The target is a 2-oxoacid:acceptor oxidoreductase from Syntrophomonadaceae, possibly just one domain of it.

Target sequence: MARGVVTFSSDRCKACGLCILFCPKQIMGFDKTSINILGYHPVSLVKPEDCNGCGICAVMCPDLVIEVGRE

Starting nanobody, numbered sequentially along the chain: QVQLQESGGGLVQAGGSLRLSCAASGTSISRNILGWYRQAPGKERELVAGINPGGTTPYADSVKGRFTISRDNAKNTVYLQMNSLKPEDTAVYYCAVFRRLPGHKHAYEYYWGQGTQVTVSS

Backbone model:
């Protein structure tokens, strides 16, 4: 079965939280260990093994941070 | 062009309820992603509730079961019903509209209201 693969352009992230809130698997969160060039903790995939590749996070992102593919 | 005006905040005792309203102009809310954020003093702004055009309404874990987002498309108004309020819910609450531009693959414009203060006393 295909797994989702998510790529982040983290320096575009303004930490709006939409992708986190709307993820049906609830596997995304903010990376509190880093700050991007805009001064935000960017979004990351906390449980990448649970991603199904649905792409809802990419659709929700207003800042073009997220690309979703499948292996 | 898009304007958002929140109302309904105030002082309430713990366990109480408030309903926030956000009247929108300059866009139809039925086709937009809508959210309620809050910001407590010294903390980052936090998205607590959302609603998309299809009617999916996810919530942050901190408010799930207590807060309900809804909309009235005829009044172009989005609401946040807040029940069982706790002192940690004290914050300025903002509504947000994320407007998808027709014919653009990933273009959103997003707009914020001015905020309404909610204070929950023990």
């Amino acid at each position: 079965m295909a797994r989702g693969v998510v790529t982040f352009s983290s320096d575009r992230c303004k930490a709006c939280g939409l992708c986190i809130l709307f993820c049906p698997k609830q596997i995304m969160g903010f990376d509190k260990t880093s700050i991007n060039i805009l001064g935000y903790h960017p979004v990351s995939l906390v449980k990448p093994e649970d991603c199904n590749g649905c792409g809802i996070c990419a659709v929700m992102c207003p800042d073009l941070v997220i690309e979703v593919g499948r292996e | 062009q898009v304007q958002l005006q929140e109302s309904g905040g105030g002082l309430v005792q713990a366990g109480g309820s408030l309903r926030l309203s956000c009247a929108a102009s300059g866009t139809s809310i039925s086709r937009n992603i809508l959210g309620w954020y809050r910001q407590a003093p010294g903390k980052e702004r936090e998205l607590v509730a959302g609603i998309n055009p299809g009617g999916t309404t996810p919530y942050a874990d901190s408010v799930k079961g207590r807060f309900t987002i809804s909309r009235d498309n005829a009044k172009n108004t989005v609401y946040l019903q807040m029940n069982s309020l706790k002192p940690e819910d004290t914050a300025v609450y903002y509504c947000a509209v994320f407007r998808r531009l027709p014919g653009h693959k990933h273009a959103y414009e997003y707009y914020w209201g001015q905020g309404t203060q909610v204070t929950v006393s023990s």

All structures and outcomes here are computed predictions, untested by experiment.

## Round 1: Y110T

What happens when Tyr110, in the binder's CDR3, becomes threonine? Y110T is predicted to impair binding severely. The tyrosine rests against target Pro62 and hydrogen-bonds to Asp63, while the variant cannot be placed reliably. Threonine also has a hydroxyl, but probably holds it too close to the backbone to reach. The starting design remains the template.

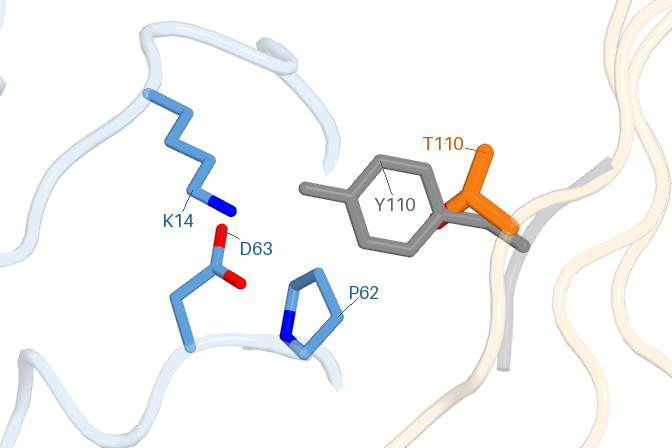
Y110T overlaid on the earlier pose near target Lys14, Pro62 and Asp63, with the old side chain gray, the new one orange and target residues blue. In every panel, a dashed line is a polar contact in that particular model; a bond that most other predictions lack is treated as absent in the text.

## Round 2: F98L and Y110F

Can the binder's CDR3 take F98L together with Y110F? The pair is predicted to destabilize the complex greatly and is dropped. Phe98 normally lies against target Leu18 and Pro62, and leucine offers less surface. Phenylalanine at 110 lacks the hydroxyl that bonds to Asp63. No dependable pose emerges, and either edit could be responsible.

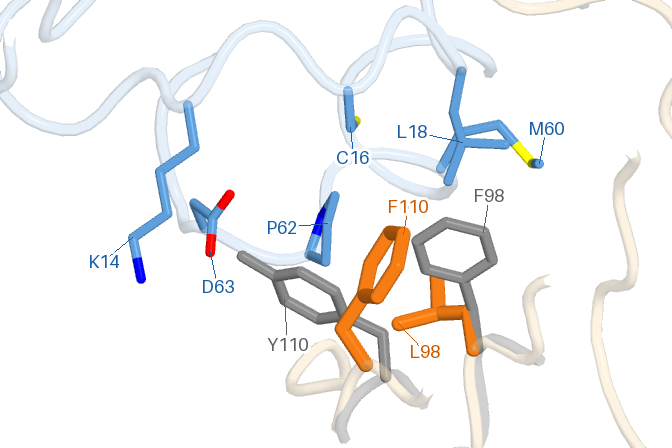
F98L and Y110F overlaid on the earlier pose near target Leu18, Pro62 and Asp63.

## Round 3: Y108F

How much does the hydroxyl of binder Tyr108, also in CDR3, matter? Y108F is predicted to be harmless, though no improvement. The hydrogen bond to the backbone of target Val59 disappears while the ring stays against Pro62, suggesting that this bond contributes little. The template keeps its tyrosine.

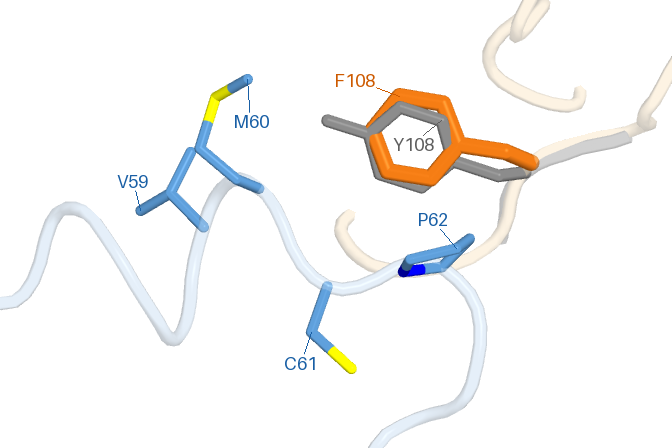
Y108F beside target Val59 and Pro62.

## Round 4: P58Y

How does a tyrosine fare in place of the binder's CDR2 proline? The P58Y variant is predicted to bind far more weakly, so Pro58 stays. Its compact ring sits against Leu21 and Phe22 on a target helix. With tyrosine the pose becomes uncertain, perhaps because the edit both adds bulk and frees a backbone that proline restrains.

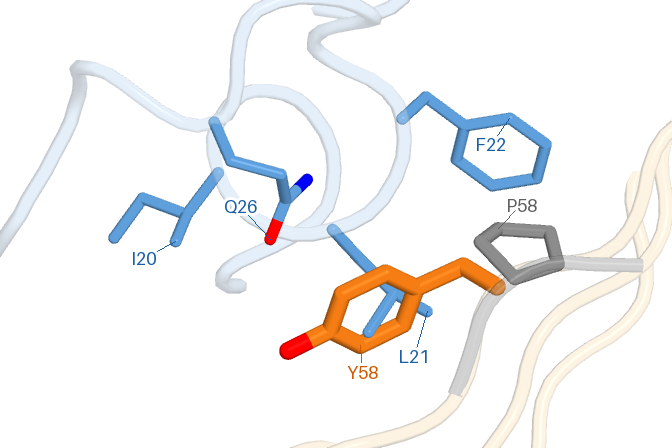
P58Y overlaid on the earlier pose near target Leu21 and Phe22.

## Round 5: G50V

What if binder Gly50, in CDR2, gains a side chain? G50V is predicted to be very harmful and is discarded. The glycine only grazes target Leu21 and Phe22, and the valine variant finds no convincing placement. The lack of a side chain may be what lets the target helix come close.

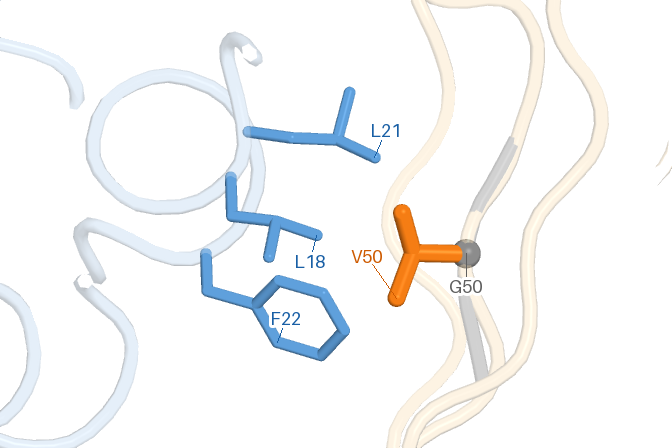
G50V overlaid on the earlier pose near target Leu18, Leu21 and Phe22.

## Round 6: N52D and H104R

What comes of two new charges on the binder, N52D in CDR2 and H104R in CDR3? Together they are predicted to improve binding, and both enter the template. Asp52 leans on target Phe22 just as the similarly shaped asparagine does, and neither histidine nor arginine at 104 makes a lasting contact at this stage. The contacts do not explain the gain, and neither edit can be credited alone.

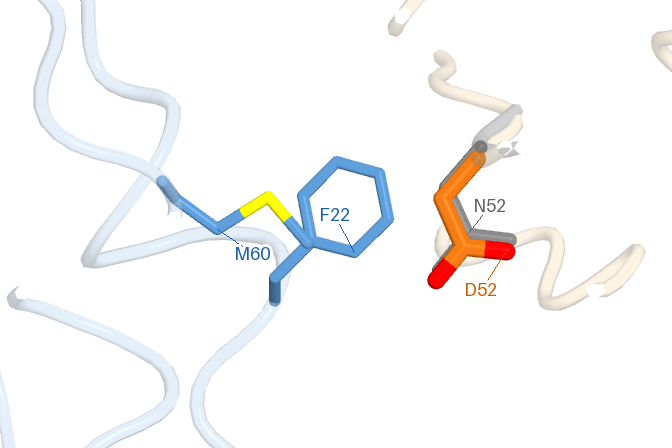
N52D beside target Phe22 and Met60.

## Round 7: F98M and Y110F

What does flexible methionine do in the binder's CDR3, with F98M accompanying Y110F? This pair is predicted to impair binding heavily and is not kept. Met98 holds on to target Leu18 but loses Pro62. Phe110 touches Cys16 and Pro62, but gives up the hydrogen bonds that Tyr110 makes to Lys14 and Asp63 in this template. Lost packing and lost polar bonds may both contribute.

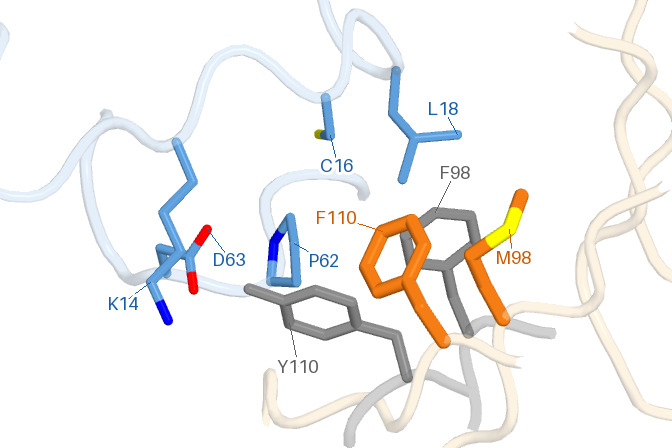
F98M and Y110F among target Lys14, Cys16, Leu18, Pro62 and Asp63.

## Round 8: Y59F

Does removing the hydroxyl from binder Tyr59, in CDR2, make a difference? Y59F is predicted to leave binding essentially unchanged. Either ring merely brushes target Leu21, so the hydroxyl seems to have little role at the interface. The template stays as it is.

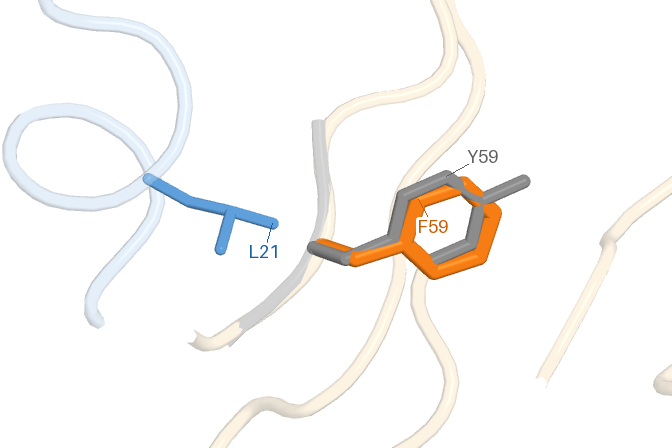
Y59F beside target Leu21.

## Round 9: Y110R

How does the binder respond to arginine at position 110? Y110R is predicted to stabilize the complex and joins the template. Tyrosine's hydrogen bonds to target Lys14 and Asp63 give way to a salt bridge with Asp63, while contact with Pro62 persists. Arginine plausibly suits this spot because its long stem can lie along the proline and deliver a positive charge to the carboxylate.

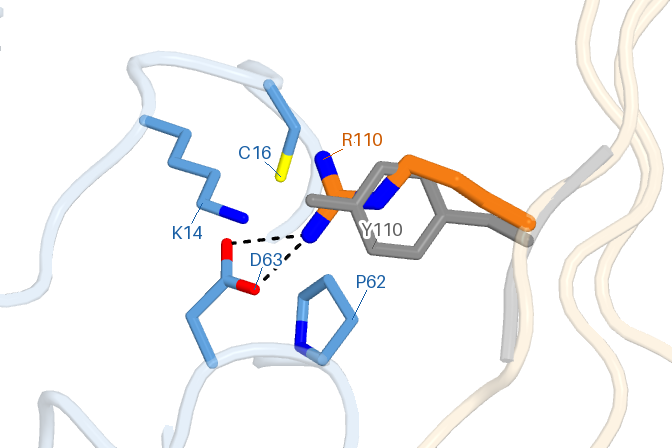
Y110R beside target Lys14, Pro62 and Asp63.

## Round 10: D52N and P58V

What follows if the binder's CDR2 regains Asn52 through D52N and also takes P58V? The variant is predicted to bind much more weakly and is set aside. The pose shifts, and both positions leave target Phe22. Asn52 touches Leu21 and hydrogen-bonds to its backbone and to Gln26, while Val58 meets Gly17, Ile20 and Leu21.

Elsewhere, binder Ile33 trades target Met60 for Leu21, and framework Tyr37 loses its packing and backbone hydrogen bond with target Cys16. New contacts evidently need not repay the loss of old ones. Since the starting design holds its pose with Asn52, valine is the likelier cause of the shift, though it is not tested alone.

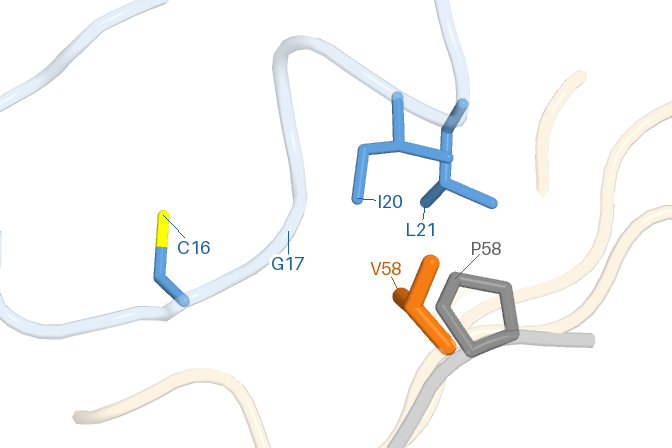
P58V near target Gly17, Ile20 and Leu21, with the old binder overlaid on the new pose.

## Round 11: I33V

What is the effect of shortening Ile33 in the binder's CDR1? I33V is predicted to be neither helpful nor harmful. Valine reaches the same hydrophobic patch of target Leu18, Phe22 and Met60, so either branched side chain appears sufficient. The template retains isoleucine.

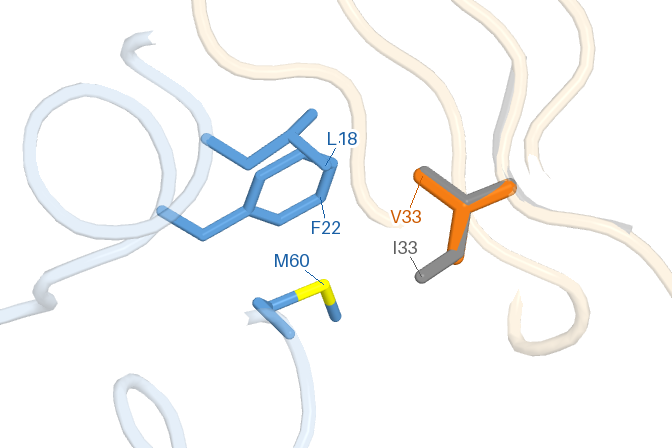
I33V beside target Leu18, Phe22 and Met60.

## Round 12: R110V

Does the same small hydrophobic residue suit binder position 110? R110V is predicted to destabilize the complex sharply, and arginine stays. The salt bridge to target Asp63 and the packing against Pro62 both vanish, leaving valine with no consistent partner. Like threonine, it is probably too short, and it has no polar group to offer.

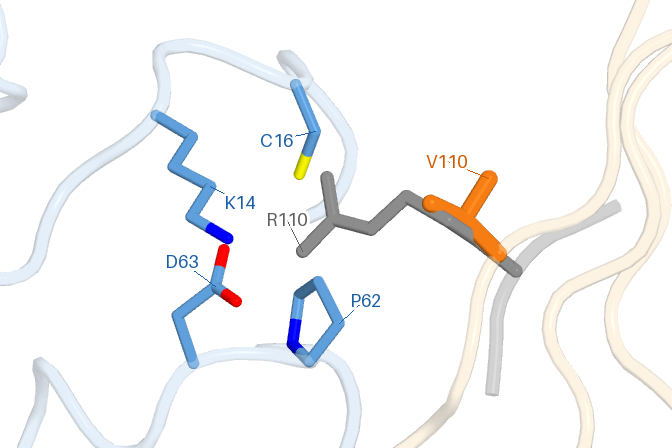
R110V near target Pro62 and Asp63.

## Round 13: Y108D

What happens when binder Tyr108 becomes a small, acidic aspartate? With Y108D the design is predicted to bind more tightly, and it becomes the template. The tyrosine hydrogen-bonds to the backbone of target Val59 and lies against Cys61 and Pro62. Aspartate keeps only Pro62, but adds a hydrogen bond to it from backbone to backbone. Binder Arg100 now bonds to the Val59 backbone.

Some packing is lost: binder Ile33 leaves target Phe22, His106 leaves Leu64, and Arg110 leaves Pro62. The gain may come from CDR3 settling differently once the ring is gone, since no direct bond from the new carboxylate to the target is seen.

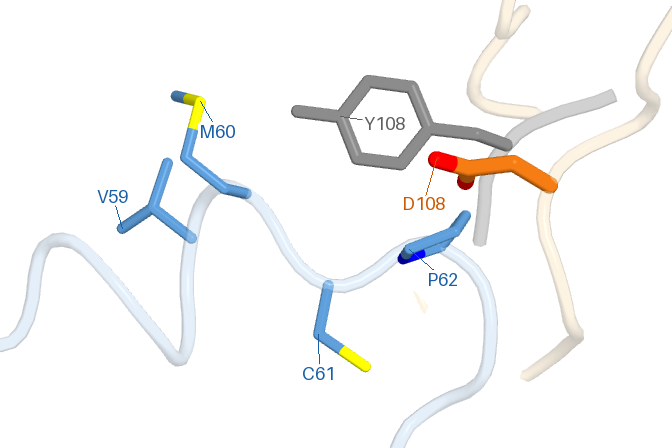
Y108D beside target Val59, Cys61 and Pro62.

## Round 14: D52M and P58F

How do two larger hydrophobic residues, from D52M and P58F, fare in the binder's CDR2? They are predicted to be highly harmful and are not adopted. In the template, Asp52 touches target Phe22, and Pro58 touches Leu21 and Phe22. The variant has no trustworthy pose. Crowding is plausible even on this greasy surface, but the two effects cannot be separated.

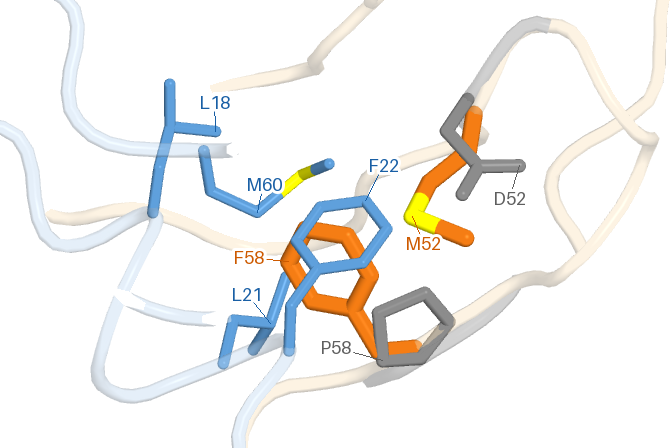
D52M and P58F overlaid on the earlier pose near target Leu21 and Phe22.

## Round 15: Y59H and D108F

Where does the binder stand with Y59H in CDR2 and D108F in CDR3? Binding is predicted to be badly impaired, so the template is unchanged. His59 skims target Leu21 as tyrosine does. Phe108 touches Pro62 but lacks the backbone hydrogen bond.

Binder His106 and Arg110 regain their packing on target Leu64 and Pro62, and Arg110 no longer sits near the like-charged Lys14, yet this does not compensate. Restoring a ring may undo the loop arrangement that aspartate allows, although His59 could share the blame.

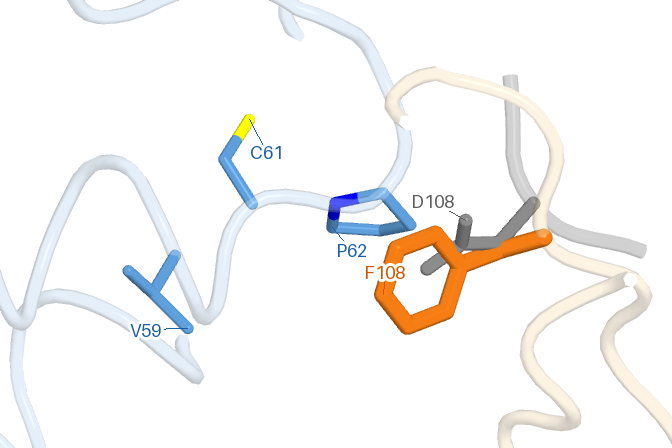
D108F beside target Val59, Cys61 and Pro62.

## Round 16: P58M

Can an unbranched, flexible side chain stand in for binder Pro58? P58M is predicted to weaken binding greatly and is rejected. Methionine still touches target Leu21 and Phe22, but neighboring binder Thr56 loses Phe22. That small change hardly explains so large a drop, though it hints that proline helps shape CDR2.

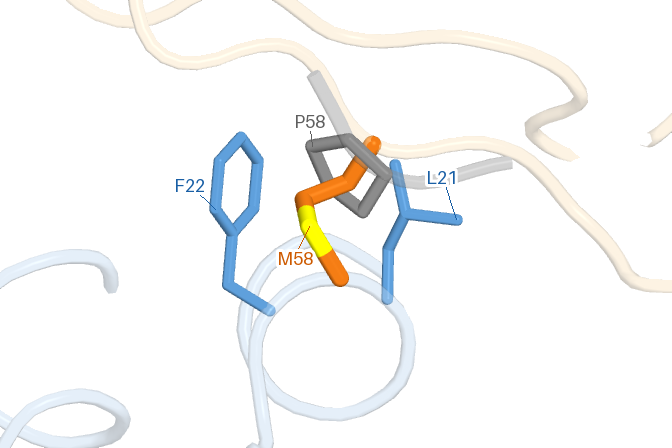
P58M beside target Leu21 and Phe22.

## Round 17: P58W

What about tryptophan at the same binder position? P58W is predicted to be strongly destabilizing, and proline remains. Its fit against target Leu21 and Phe22 is replaced by no clear binding mode. As with the other replacements, a larger side chain and a looser backbone are possible causes.

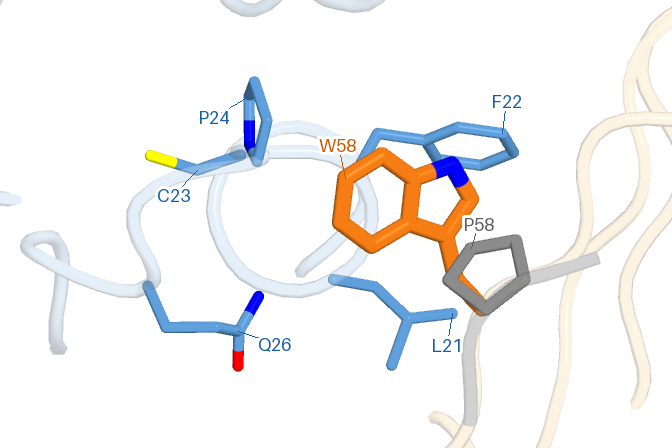
P58W overlaid on the earlier pose near target Leu21, Phe22 and Gln26.

## Round 18: G50K and R110N

What results from moving a positive charge on the binder, with G50K in CDR2 and R110N in CDR3? The variant is predicted to bind far more weakly and is left behind. Its pose is unresolved, so the reasons are tentative. Lysine puts bulk and charge where glycine just clears target Leu21 and Phe22. Asparagine removes the positive charge near Lys14, but also the salt bridge to Asp63.

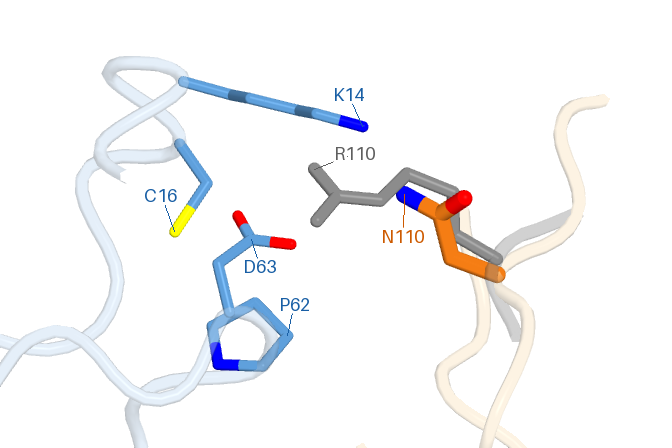
R110N overlaid on the earlier pose near target Lys14 and Asp63.

## The resulting design

The best design is the template from round 13, carrying N52D, H104R, Y108D and Y110R. It is predicted to bind far more tightly than the starting nanobody, with a confidently modelled interface.

Final sequence: QVQLQESGGGLVQAGGSLRLSCAASGTSISRNILGWYRQAPGKERELVAGIDPGGTTPYADSVKGRFTISRDNAKNTVYLQMNSLKPEDTAVYYCAVFRRLPGRKHADERYWGQGTQVTVSS

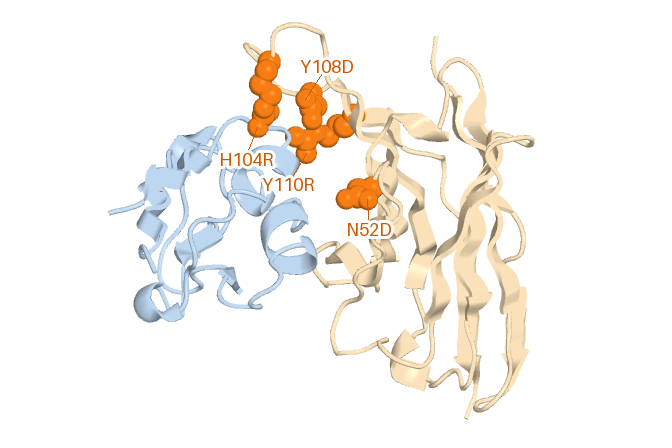
The whole final complex, with the target pale blue, the binder pale orange and side chains that differ from the start as orange spheres.

## What this target wants

The predictions favor compact, close packing on the target's Leu18, Leu21 and Phe22. Binder Pro58 and Gly50 are best preserved, with Leu47 and Thr56 packing alongside and framework Tyr37 bonding to the backbone of target Cys16. Position 33 accepts isoleucine or valine. Phe98 spans target Leu18 and Pro62 and is worth keeping, though it is only ever changed together with position 110.

Around target Pro62 and Asp63, the predictions favor polar contacts from CDR3. Binder position 110 wants a long side chain that can bond to Asp63, with arginine ahead of tyrosine despite nearby Lys14. At 108, aspartate is preferred to an aromatic ring. Asp52 and Arg104 are supported only as a pair. In the final model, binder Arg104 touches target Leu64 and bonds to the Ala58 backbone, while Arg100 bonds to that of Val59.

The changes to avoid, by these predictions, are adding a side chain at binder position 50, replacing Pro58, and putting a short or nonpolar residue at 110.